Antibody variants against a DUF2513 domain-containing protein

Target, the DUF2513 domain-containing protein (residues written without a prefix): MKLNPDCLRDVLLVVETNASTSQWVEAKTLLADPRMSSYSYDEIAYHVRQANWAGLLAEVKWFMGAGFLIKDLTPSGHQFLADIREDTNWNKVKSVLKKVGSFSISAITQAAAGVVQADIQKHLGL

Starting antibody Fv (heavy chain H:, light chain L:, each numbered sequentially): VH: QVQLVQSGAEVKKPGSSVKVSCKASGGTSSLPVFSWVRQAPGQGLEYLGWINEDLGTTKYNEKFKGRVTITADKSTSTAYMELSSLRSEDTAVYYCARYTLSLRDPDIIEFYWGQGTMVTVSS VL: DVVMTQSPLSLPVTLGQPASISCRSSQSVVLENGDTELYWFQQRPGQSPRRLIYKVSNRFSGVPDRFSGSGSGTDFTLKISRVEAEDVGVYYCMQGVQEPYTFGQGTKLEIK

Predicted structure:
């Protein structure tokens, strides 16, 4: 399945909203969120797996019967989400990725950091 | 503590259908999966399929060539297995099983079996 | 389908002695998160199956500590440290990674 950067961001946003120290985030919580309404279970599960392998999710447990649980975001997951939470920055990131022809998670996280750095330099008049 | 109670024994003719129910009571309902497994007399266990009650998704063993249909009613915590085009080889005890976990500690797994439903297919 | 192969298929044991049952899968039963979906069930004569071990080595609640599971990759073992009369029955391993989920053929444990 091809990586969908918008699905990746939406997965992280829903995890941030619903994760707590006392409860894991369920697959049904992702499926029920309005931000996820355009994605199938298979697309959501794919991006959960990709985010977990990339170290953006703290722990993902997979179970019989197509179930999963997500513990929380990692510090890297929180930082990435902070960089791309706003659509303005997210659209800049996607534009950069289209120009370089790469949509890997590594390319996405690097582009996100670069967009934030450029914004900081602009506010400082550099 | 989960208890699974299945519908009673059935005697069926070849070519007919059977629908077995399985009602779950008790326990914390997290990632609830109903599975169906059968055991022919003197034989081992054979998996039929499952339904995820939360997601509404199903998966079937292709061996049955679309003869098996698994459904659930979340409001009553009841699963159903329907097997069509019955043959004498379908004579077996049909078990439901339920897999759940704790959201607080997903290393705590619950897995329970029903008492079984004898289905006899004879002419 | 993942083929689960148990040995022995028949296991006569003297009361109080240890028993060991092997289960081998035709391919890995390890999920990408590192969890191994390998289960053991016990079926006493005339009863439905009952839970014993989940994820290779974890006893379900209420299972006596004389039951232990071990293994990795494709090779798994159920051990009973001291067989009691109530342990008579058939033991099944099951994999929960690839649909259809599959069981071993069963190992019939008997007291000799």
């Amino acid at each position: 399945m091809k990586l969908n950067p918008d699905c990746l961001r939406d997965v992280l946003l829903v995890v941030e909203t619903n994760a707590s120290t006392s409860q894991w985030v369920e697959a049904k919580t992702l499926l029920a969120d309005p931000r996820m309404s355009s994605y199938s279970y298979d697309e959501i599960a794919y991006h959960v797996r990709q985010a977990n392998w990339a170290g953006l999710l703290a722990e993902v447990k997979w179970f019989m019967g197509a179930g999963f649980l997500i513990k929380d975001l990692t510090p890297s997951g929180h930082q990435f989400l902070a960089d791309i939470r706003e659509d303005t920055n997210w659209n800049k990131v996607k534009s950069v990725l289209k120009k370089v022809g790469s949509f890997s998670i590594s390319a996405i996280t690097q582009a996100a950091a670069g967009v934030v750095q450029a914004d900081i330099q602009k506010h400082l008049g550099l | 503590q989960v208890q699974l109670v299945q519908s009673g024994a059935e005697v069926k003719k070849p070519g007919s259908s059977v629908k077995v129910s399985c009602k779950a009571s008790g326990g914390t309902s997290s990632l609830p999966v109903f599975s169906w497994v059968r055991q022919a007399p003197g034989q081992g266990l054979e998996y039929l399929g499952w339904i995820n009650e939360d997601l509404g998704t199903t998966k079937y063993n292709e061996k049955f060539k679309g003869r098996v249909t698994i459904t659930a009613d979340k409001s009553t915590s009841t699963a159903y297995m329907e097997l069509s085009s019955l043959r004498s080889e379908d004579t077996a005890v049909y078990y439901c099983a339920r897999y759940t976990l704790s959201l607080r500690d997903p290393d705590i797994i619950e897995f329970y079996w029903g008492q079984g439903t004898m289905v006899t297919v004879s002419s | 389908d993942v083929v689960m192969t148990q040995s022995p298929l028949s296991l006569p044991v003297t009361l109080g002695q240890p028993a060991s049952i092997s289960c081998r899968s035709s391919q890995s039963v390890v999920l990408e998160n590192g969890d191994t979906e390998l289960y053991w069930f016990q079926q006493r004569p005339g009863q439905s199956p009952r839970r014993l071990i989940y994820k290779v080595s974890n006893r379900f609640s209420g299972v006596p500590d004389r039951f232990s599971g071990s293994g990795s990759g494709t090779d798994f073992t159920l051990k009973i440290s001291r067989v009691e009369a109530e342990d008579v029955g058939v033991y099944y391993c099951m994999q929960g990674v690839q649909e259809p989920y599959t069981f071993g053929q069963g190992t019939k444990l008997e007291i000799k």

All structures here are computed models, and all outcomes are predictions drawn from them rather than measurements.

1. What does H:L101V in CDR-H3 do to the starting design? Prediction: The mutant is superior by the score. Valine keeps leucine's contact with F63, and H:I109 now meets that ring too, perhaps because the shorter side chain makes room. This mutant becomes the parent, the best design so far, on which the next swaps are made.

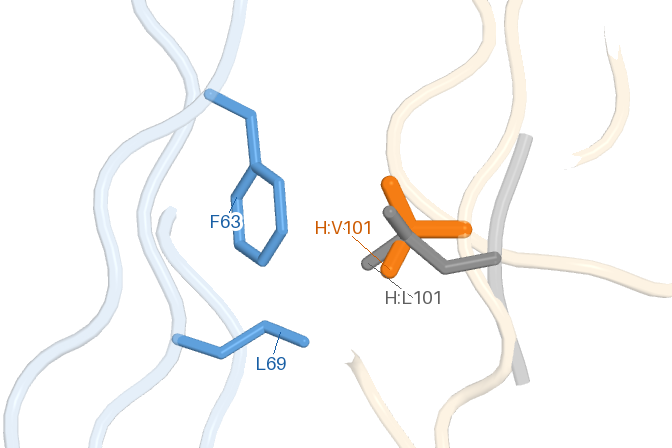
H:L101V beside F63 and L69, with the old side chain gray, the new one orange and target residues blue. Each close-up shows one of several predicted models, with close polar atoms joined by dashes; some don't hold up in repeat predictions, and the text doesn't count them.

2. What happens with H:L55Y in CDR-H2 and L:Y101D in CDR-L3? Prediction: The pair is expected to diminish binding, so the parent stays. Tyrosine at H:55 retains Y41 but trades A27 and K28 for the target's L31. Aspartate at L:101 only grazes M64, against which the original tyrosine rests, and the hydrogen bond to the G65 backbone disappears. Either swap could be responsible.

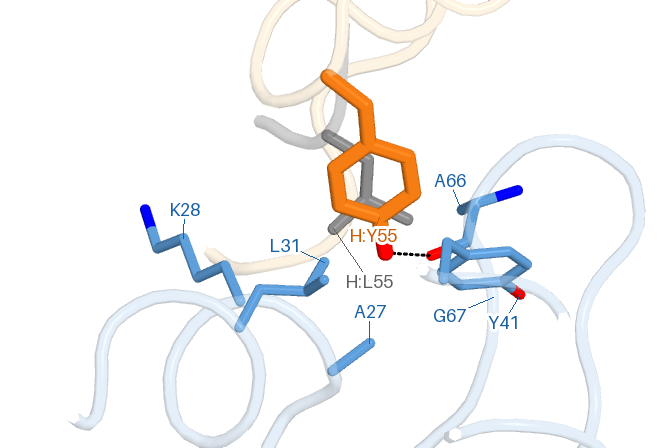
H:L55Y among target residues A27, K28, L31 and Y41.

3. How does CDR-H2 respond to H:W50K with H:D54A? Prediction: By the score, this mutant is far inferior and is dropped. In the parent, H:W50 lies against G65 and A66, while H:D54 forms a salt bridge with K28. The swaps remove both the ring and the negative charge, but the mutant cannot be placed reliably on the target, so its contacts are unknown.

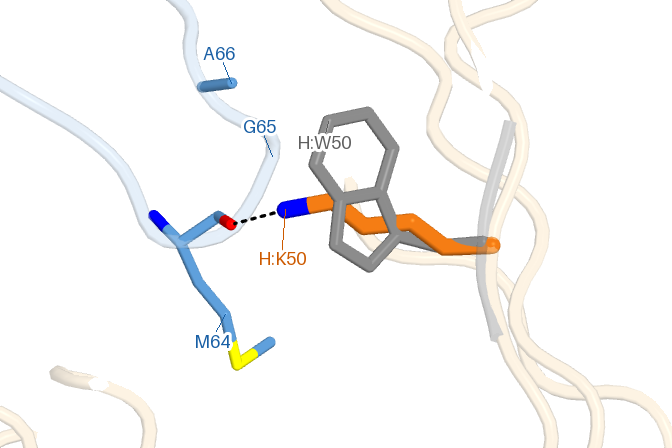
H:W50K near M64, G65 and A66.

4. What follows from H:F111R alone in CDR-H3? Prediction: It sharply diminishes modeled binding and is not kept. Phenylalanine presses against M64, whereas arginine hardly reaches it. Elsewhere, H:S30 loses a hydrogen bond to E26, and H:L55 leaves A27 and K28. A charged group probably suits the nonpolar surroundings of this methionine poorly.

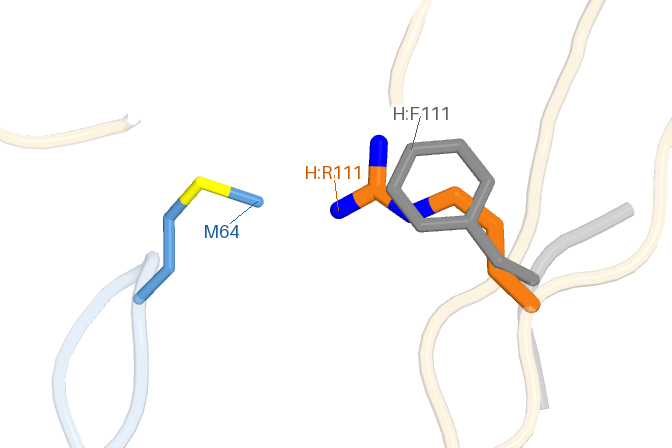
H:F111R next to M64.

5. How do H:T57L in CDR-H2 and L:E37R in CDR-L1 fare? Prediction: Together they boost predicted binding, giving a new parent. Leucine reaches Y41, where threonine has no stable contact. Arginine replaces a glutamate that only brushes W62 and M64, and it hydrogen-bonds to the W62 backbone while lying against F63. H:L55 also gains A66, although L:L31 loses W62. Both swaps plausibly help, but their shares cannot be separated.

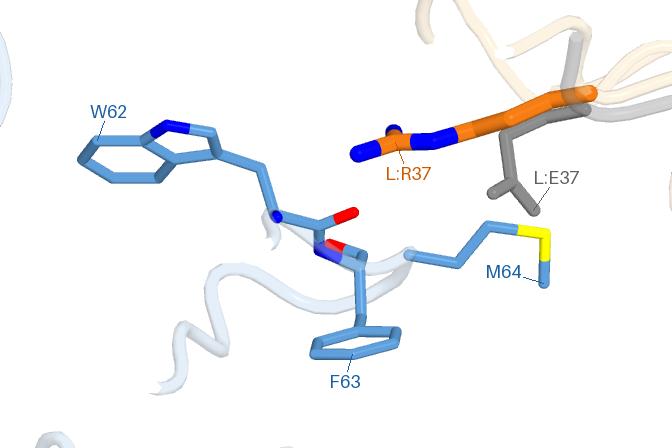
L:E37R with W62, F63 and M64.

6. What comes of pairing H:L31I in CDR-H1 with L:G96D in CDR-L3? Prediction: The result is far inferior by the score, and the parent stands. The antibody sits differently, with H:31 meeting Y41 and A66 instead of F63, G67 and L69. Glycine at L:96 skims M64, and aspartate skims both F63 and M64. Altered branching or a charge beside these nonpolar residues might cause the move.

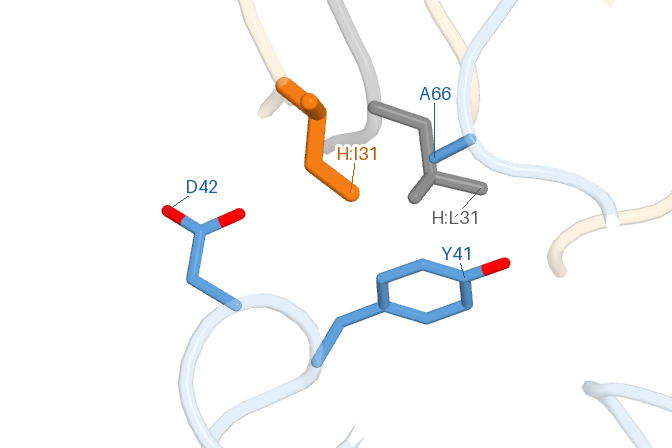
H:L31I with Y41, D42 and A66, the parent overlaid on the new pose.

7. What if CDR-H3 takes both H:L103P and H:F111Y? Prediction: Binding is expected to diminish greatly, so the pair is set aside. In a different pose, H:103 gives up E26 and L69 for faint contact with the target's L31 and Y41. H:111 touches M64 only lightly before and after. These contacts do not reveal which swap moves the antibody.

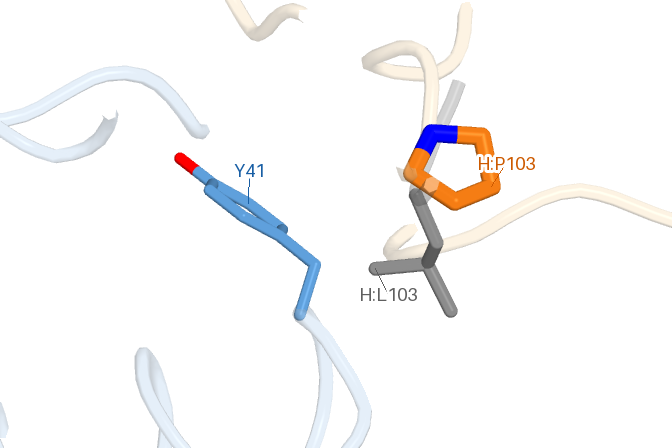
H:L103P near Y41, with the parent superimposed on the new pose.

8. Where do H:L31F and H:W50T leave the design? Prediction: They leave it far inferior by the score and are discarded. Phenylalanine keeps F63 and G67 and exchanges L69 for A66 and F68. Threonine scarcely meets G65, whereas tryptophan covers G65 and A66. Such small target residues leave their backbone accessible to a broad ring, so losing tryptophan is a plausible cost.

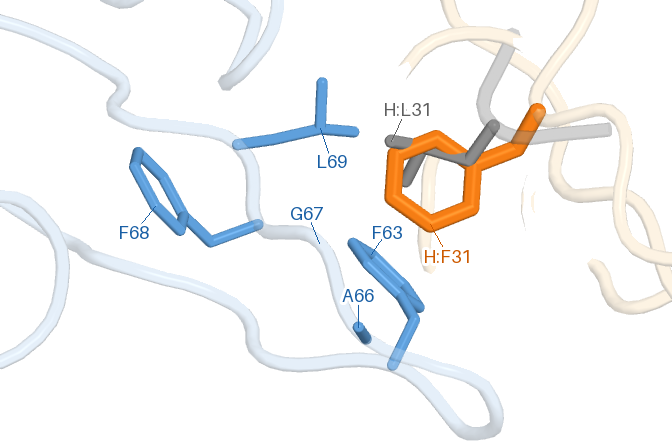
H:L31F beside F63, A66, G67, F68 and L69.

9. What is the effect of shortening two CDR-H3 side chains through H:V101A and H:I109V? Prediction: Computed binding diminishes steeply, and the parent is retained. Both original residues touch F63. The mutant adopts another pose, with alanine against Y41 and valine against M64. Together, the smaller side chains may offer too little nonpolar surface to hold F63 in place.

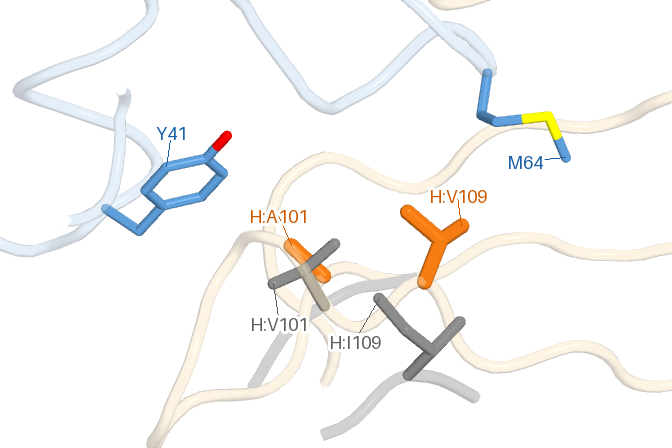
H:V101A and H:I109V with Y41 and M64, the parent laid over the new pose.

10. How does H:L31F behave alongside H:D107T in CDR-H3? Prediction: The mutant is about level by the score, so the parent stays. Phenylalanine preserves leucine's contacts with F63, G67 and L69. Threonine gives up the salt bridge to K61, and H:I109 loses F63. Since phenylalanine is tolerated here, H:W50T looks the likelier cause in mutant 8.

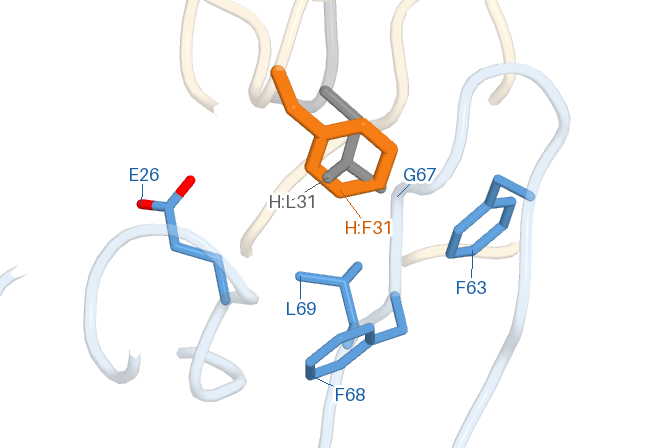
H:L31F with E26, F63, G67, F68 and L69.

11. What does H:L103Y do by itself? Prediction: Expected binding is essentially unchanged, and the swap is not adopted. Leucine rests on E26 and L69, while tyrosine makes only glancing contact with them and with W24. This suggests that close packing by this side chain contributes little.

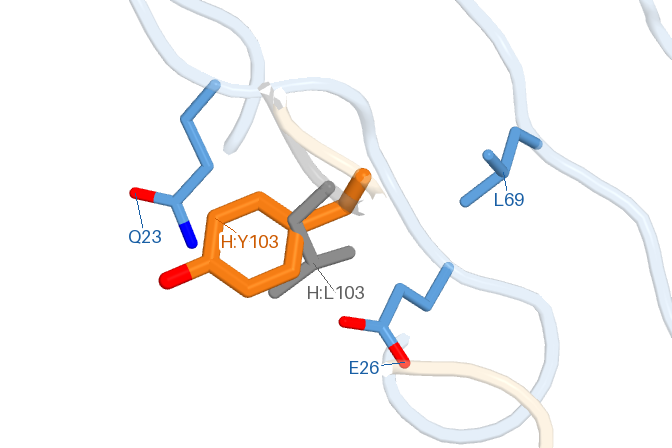
H:L103Y near Q23, E26 and L69.

12. And H:L103I combined with H:D107F? Prediction: The score puts this mutant roughly even with the parent, which is kept. Isoleucine holds E26, trades L69 for Q23 and forms a backbone-to-backbone hydrogen bond with W24. Phenylalanine merely brushes K61, ending the salt bridge, and H:I109 loses F63. Gains and losses may cancel, or each may be small.

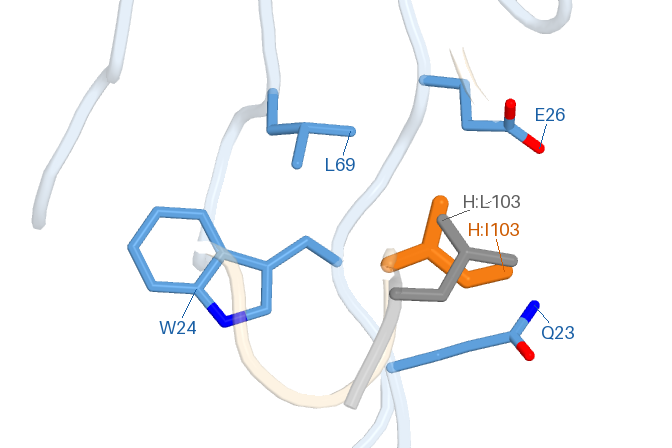
H:L103I among Q23, W24, E26 and L69.

13. What results from L:G96D and L:Y101N in CDR-L3? Prediction: They are expected to diminish binding severely and go no further. The pose changes, and aspartate lies against F63 and M64, where glycine only grazes M64. Asparagine retains little of tyrosine's M64 contact and lacks its bond to the G65 backbone. Polar groups around these nonpolar residues are a likely burden, though neither swap is tested alone.

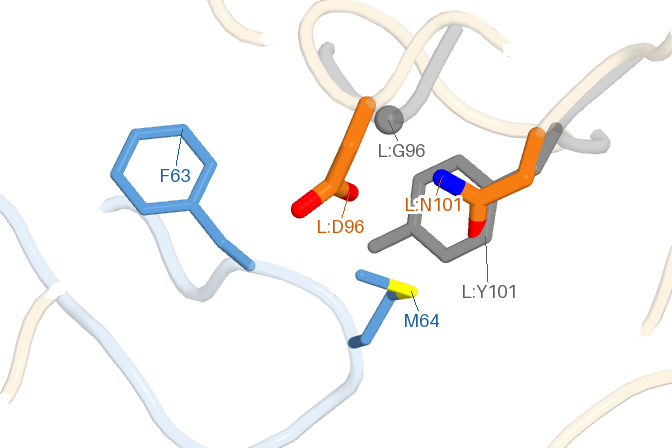
L:Y101N and L:G96D with F63 and M64, the parent overlaid on the new pose.

14. How do H:S30R in CDR-H1 and H:Y99W in CDR-H3 compare with the parent? Prediction: The mutant is far inferior by the score and is dropped. Neither serine nor arginine at H:30 has a lasting target contact. Tyrosine at H:99 spans F63 and M64, but tryptophan meets only M64, in a different pose. The larger ring may fit badly, although an indirect effect of arginine remains possible.

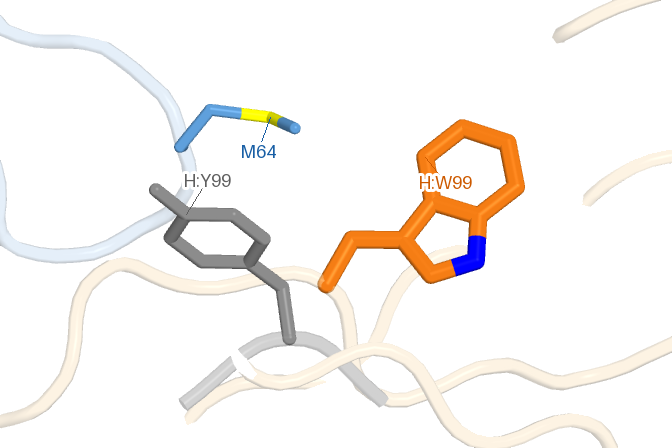
H:Y99W beside M64, with the parent superimposed on the new pose.

15. What about H:W50I together with H:D107W? Prediction: Modeled binding diminishes greatly, so the parent remains. Isoleucine meets M64 instead of G65 and A66, and the new tryptophan has no stable contact to replace the K61 salt bridge. As the pose shifts, H:N52 loses its bond to the G65 backbone, H:V101 loses F63 and H:L103 loses E26. Mutants 10 and 12 tolerate changes at H:107, which points tentatively to H:W50I.

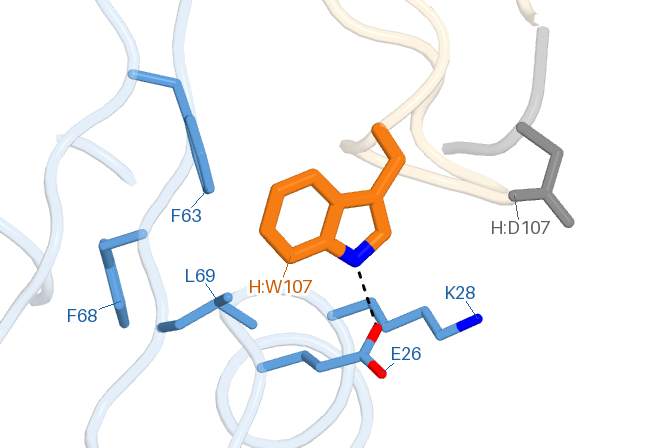
H:D107W with E26, K28, F63, F68 and L69, the parent laid over the new pose.

16. What happens when H:L103P is paired with L:L31N in CDR-L1? Prediction: This mutant is superior by the score and becomes the parent. Proline keeps E26, exchanges L69 for Q23 and gains a backbone hydrogen bond with W24. Asparagine bonds to the W62 backbone, where leucine has no steady contact. Nearby, H:P106 gains F63 and L:E32 moves from W53 to W62, while the H:D107 salt bridge and the H:I109 contact with F63 are lost. Mutant 12 forms the W24 bond without a net gain, hinting that asparagine matters here. Proline's acceptance also casts suspicion on H:F111Y in mutant 7.

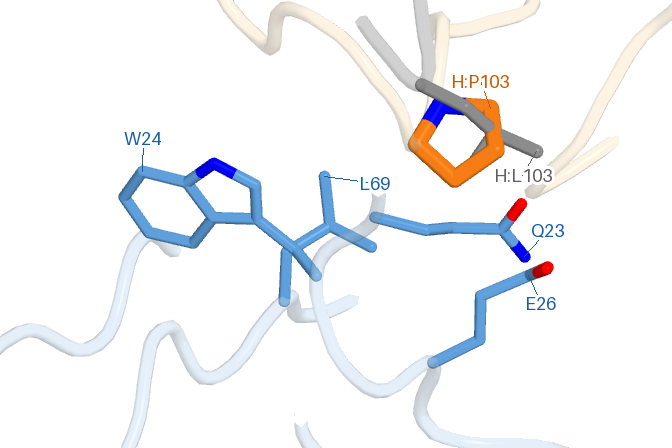
H:L103P beside Q23, W24, E26 and L69.

17. What do H:D54L and H:L57F do in CDR-H2? Prediction: They strongly diminish computed binding and are not kept. Leucine still touches K28 but cannot form aspartate's salt bridge, and phenylalanine takes over the Y41 contact. Elsewhere, H:L31 loses L69, H:W50 loses A66 and H:L55 loses A27. The missing charge pair, the added bulk or both may unsettle the neighboring contacts.

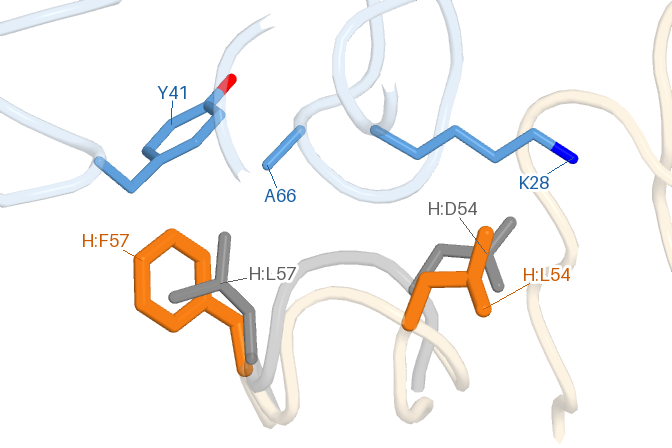
H:L57F and H:D54L with K28, Y41 and A66.

The best design overall is mutant 16, which carries H:T57L, H:L101V, H:L103P, L:L31N and L:E37R. It is far superior to the start by the score, and its interface is modeled with confidence.

Final sequence: VH: QVQLVQSGAEVKKPGSSVKVSCKASGGTSSLPVFSWVRQAPGQGLEYLGWINEDLGLTKYNEKFKGRVTITADKSTSTAYMELSSLRSEDTAVYYCARYTVSPRDPDIIEFYWGQGTMVTVSS VL: DVVMTQSPLSLPVTLGQPASISCRSSQSVVNENGDTRLYWFQQRPGQSPRRLIYKVSNRFSGVPDRFSGSGSGTDFTLKISRVEAEDVGVYYCMQGVQEPYTFGQGTKLEIK

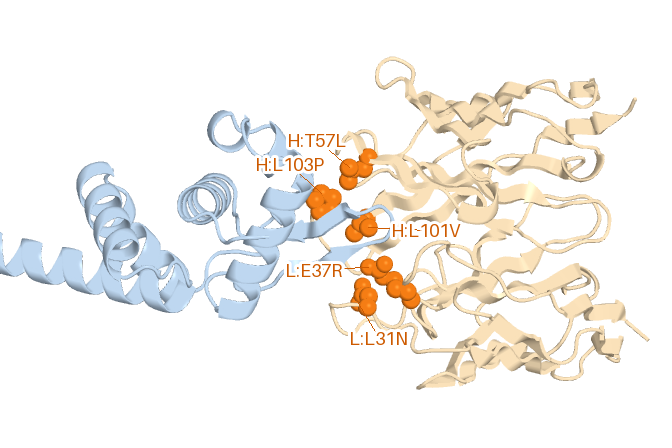
The whole final complex, with the target pale blue, the binder pale orange and side chains that differ from the start as orange spheres.

The predictions favor a binder that surrounds the target's stretch from W62 to G67. F63 takes nonpolar side chains: leucine or phenylalanine at H:31, and valine in preference to leucine at H:101. M64 is met by the rings of H:Y99, H:F111, L:Y39 and L:Y101, while H:W50 covers G65 and A66. Polar groups are favored where they can bond to the backbone, as L:N31, L:N33 and L:R37 do at W62, and H:N52 and L:Y101 do at G65. Beside this core, the favored design places an acid at H:54 against K28 and leucines at H:55 and H:57 against Y41. H:103 and H:107 appear more permissive.

The clearest thing to avoid is arginine at H:111, which alone greatly diminishes predicted binding. With less certainty, because the swaps come in pairs, the predictions also disfavor replacing H:W50, H:D54 or L:Y101, placing aspartate at L:96, enlarging H:Y99, and shortening H:V101 and H:I109 together.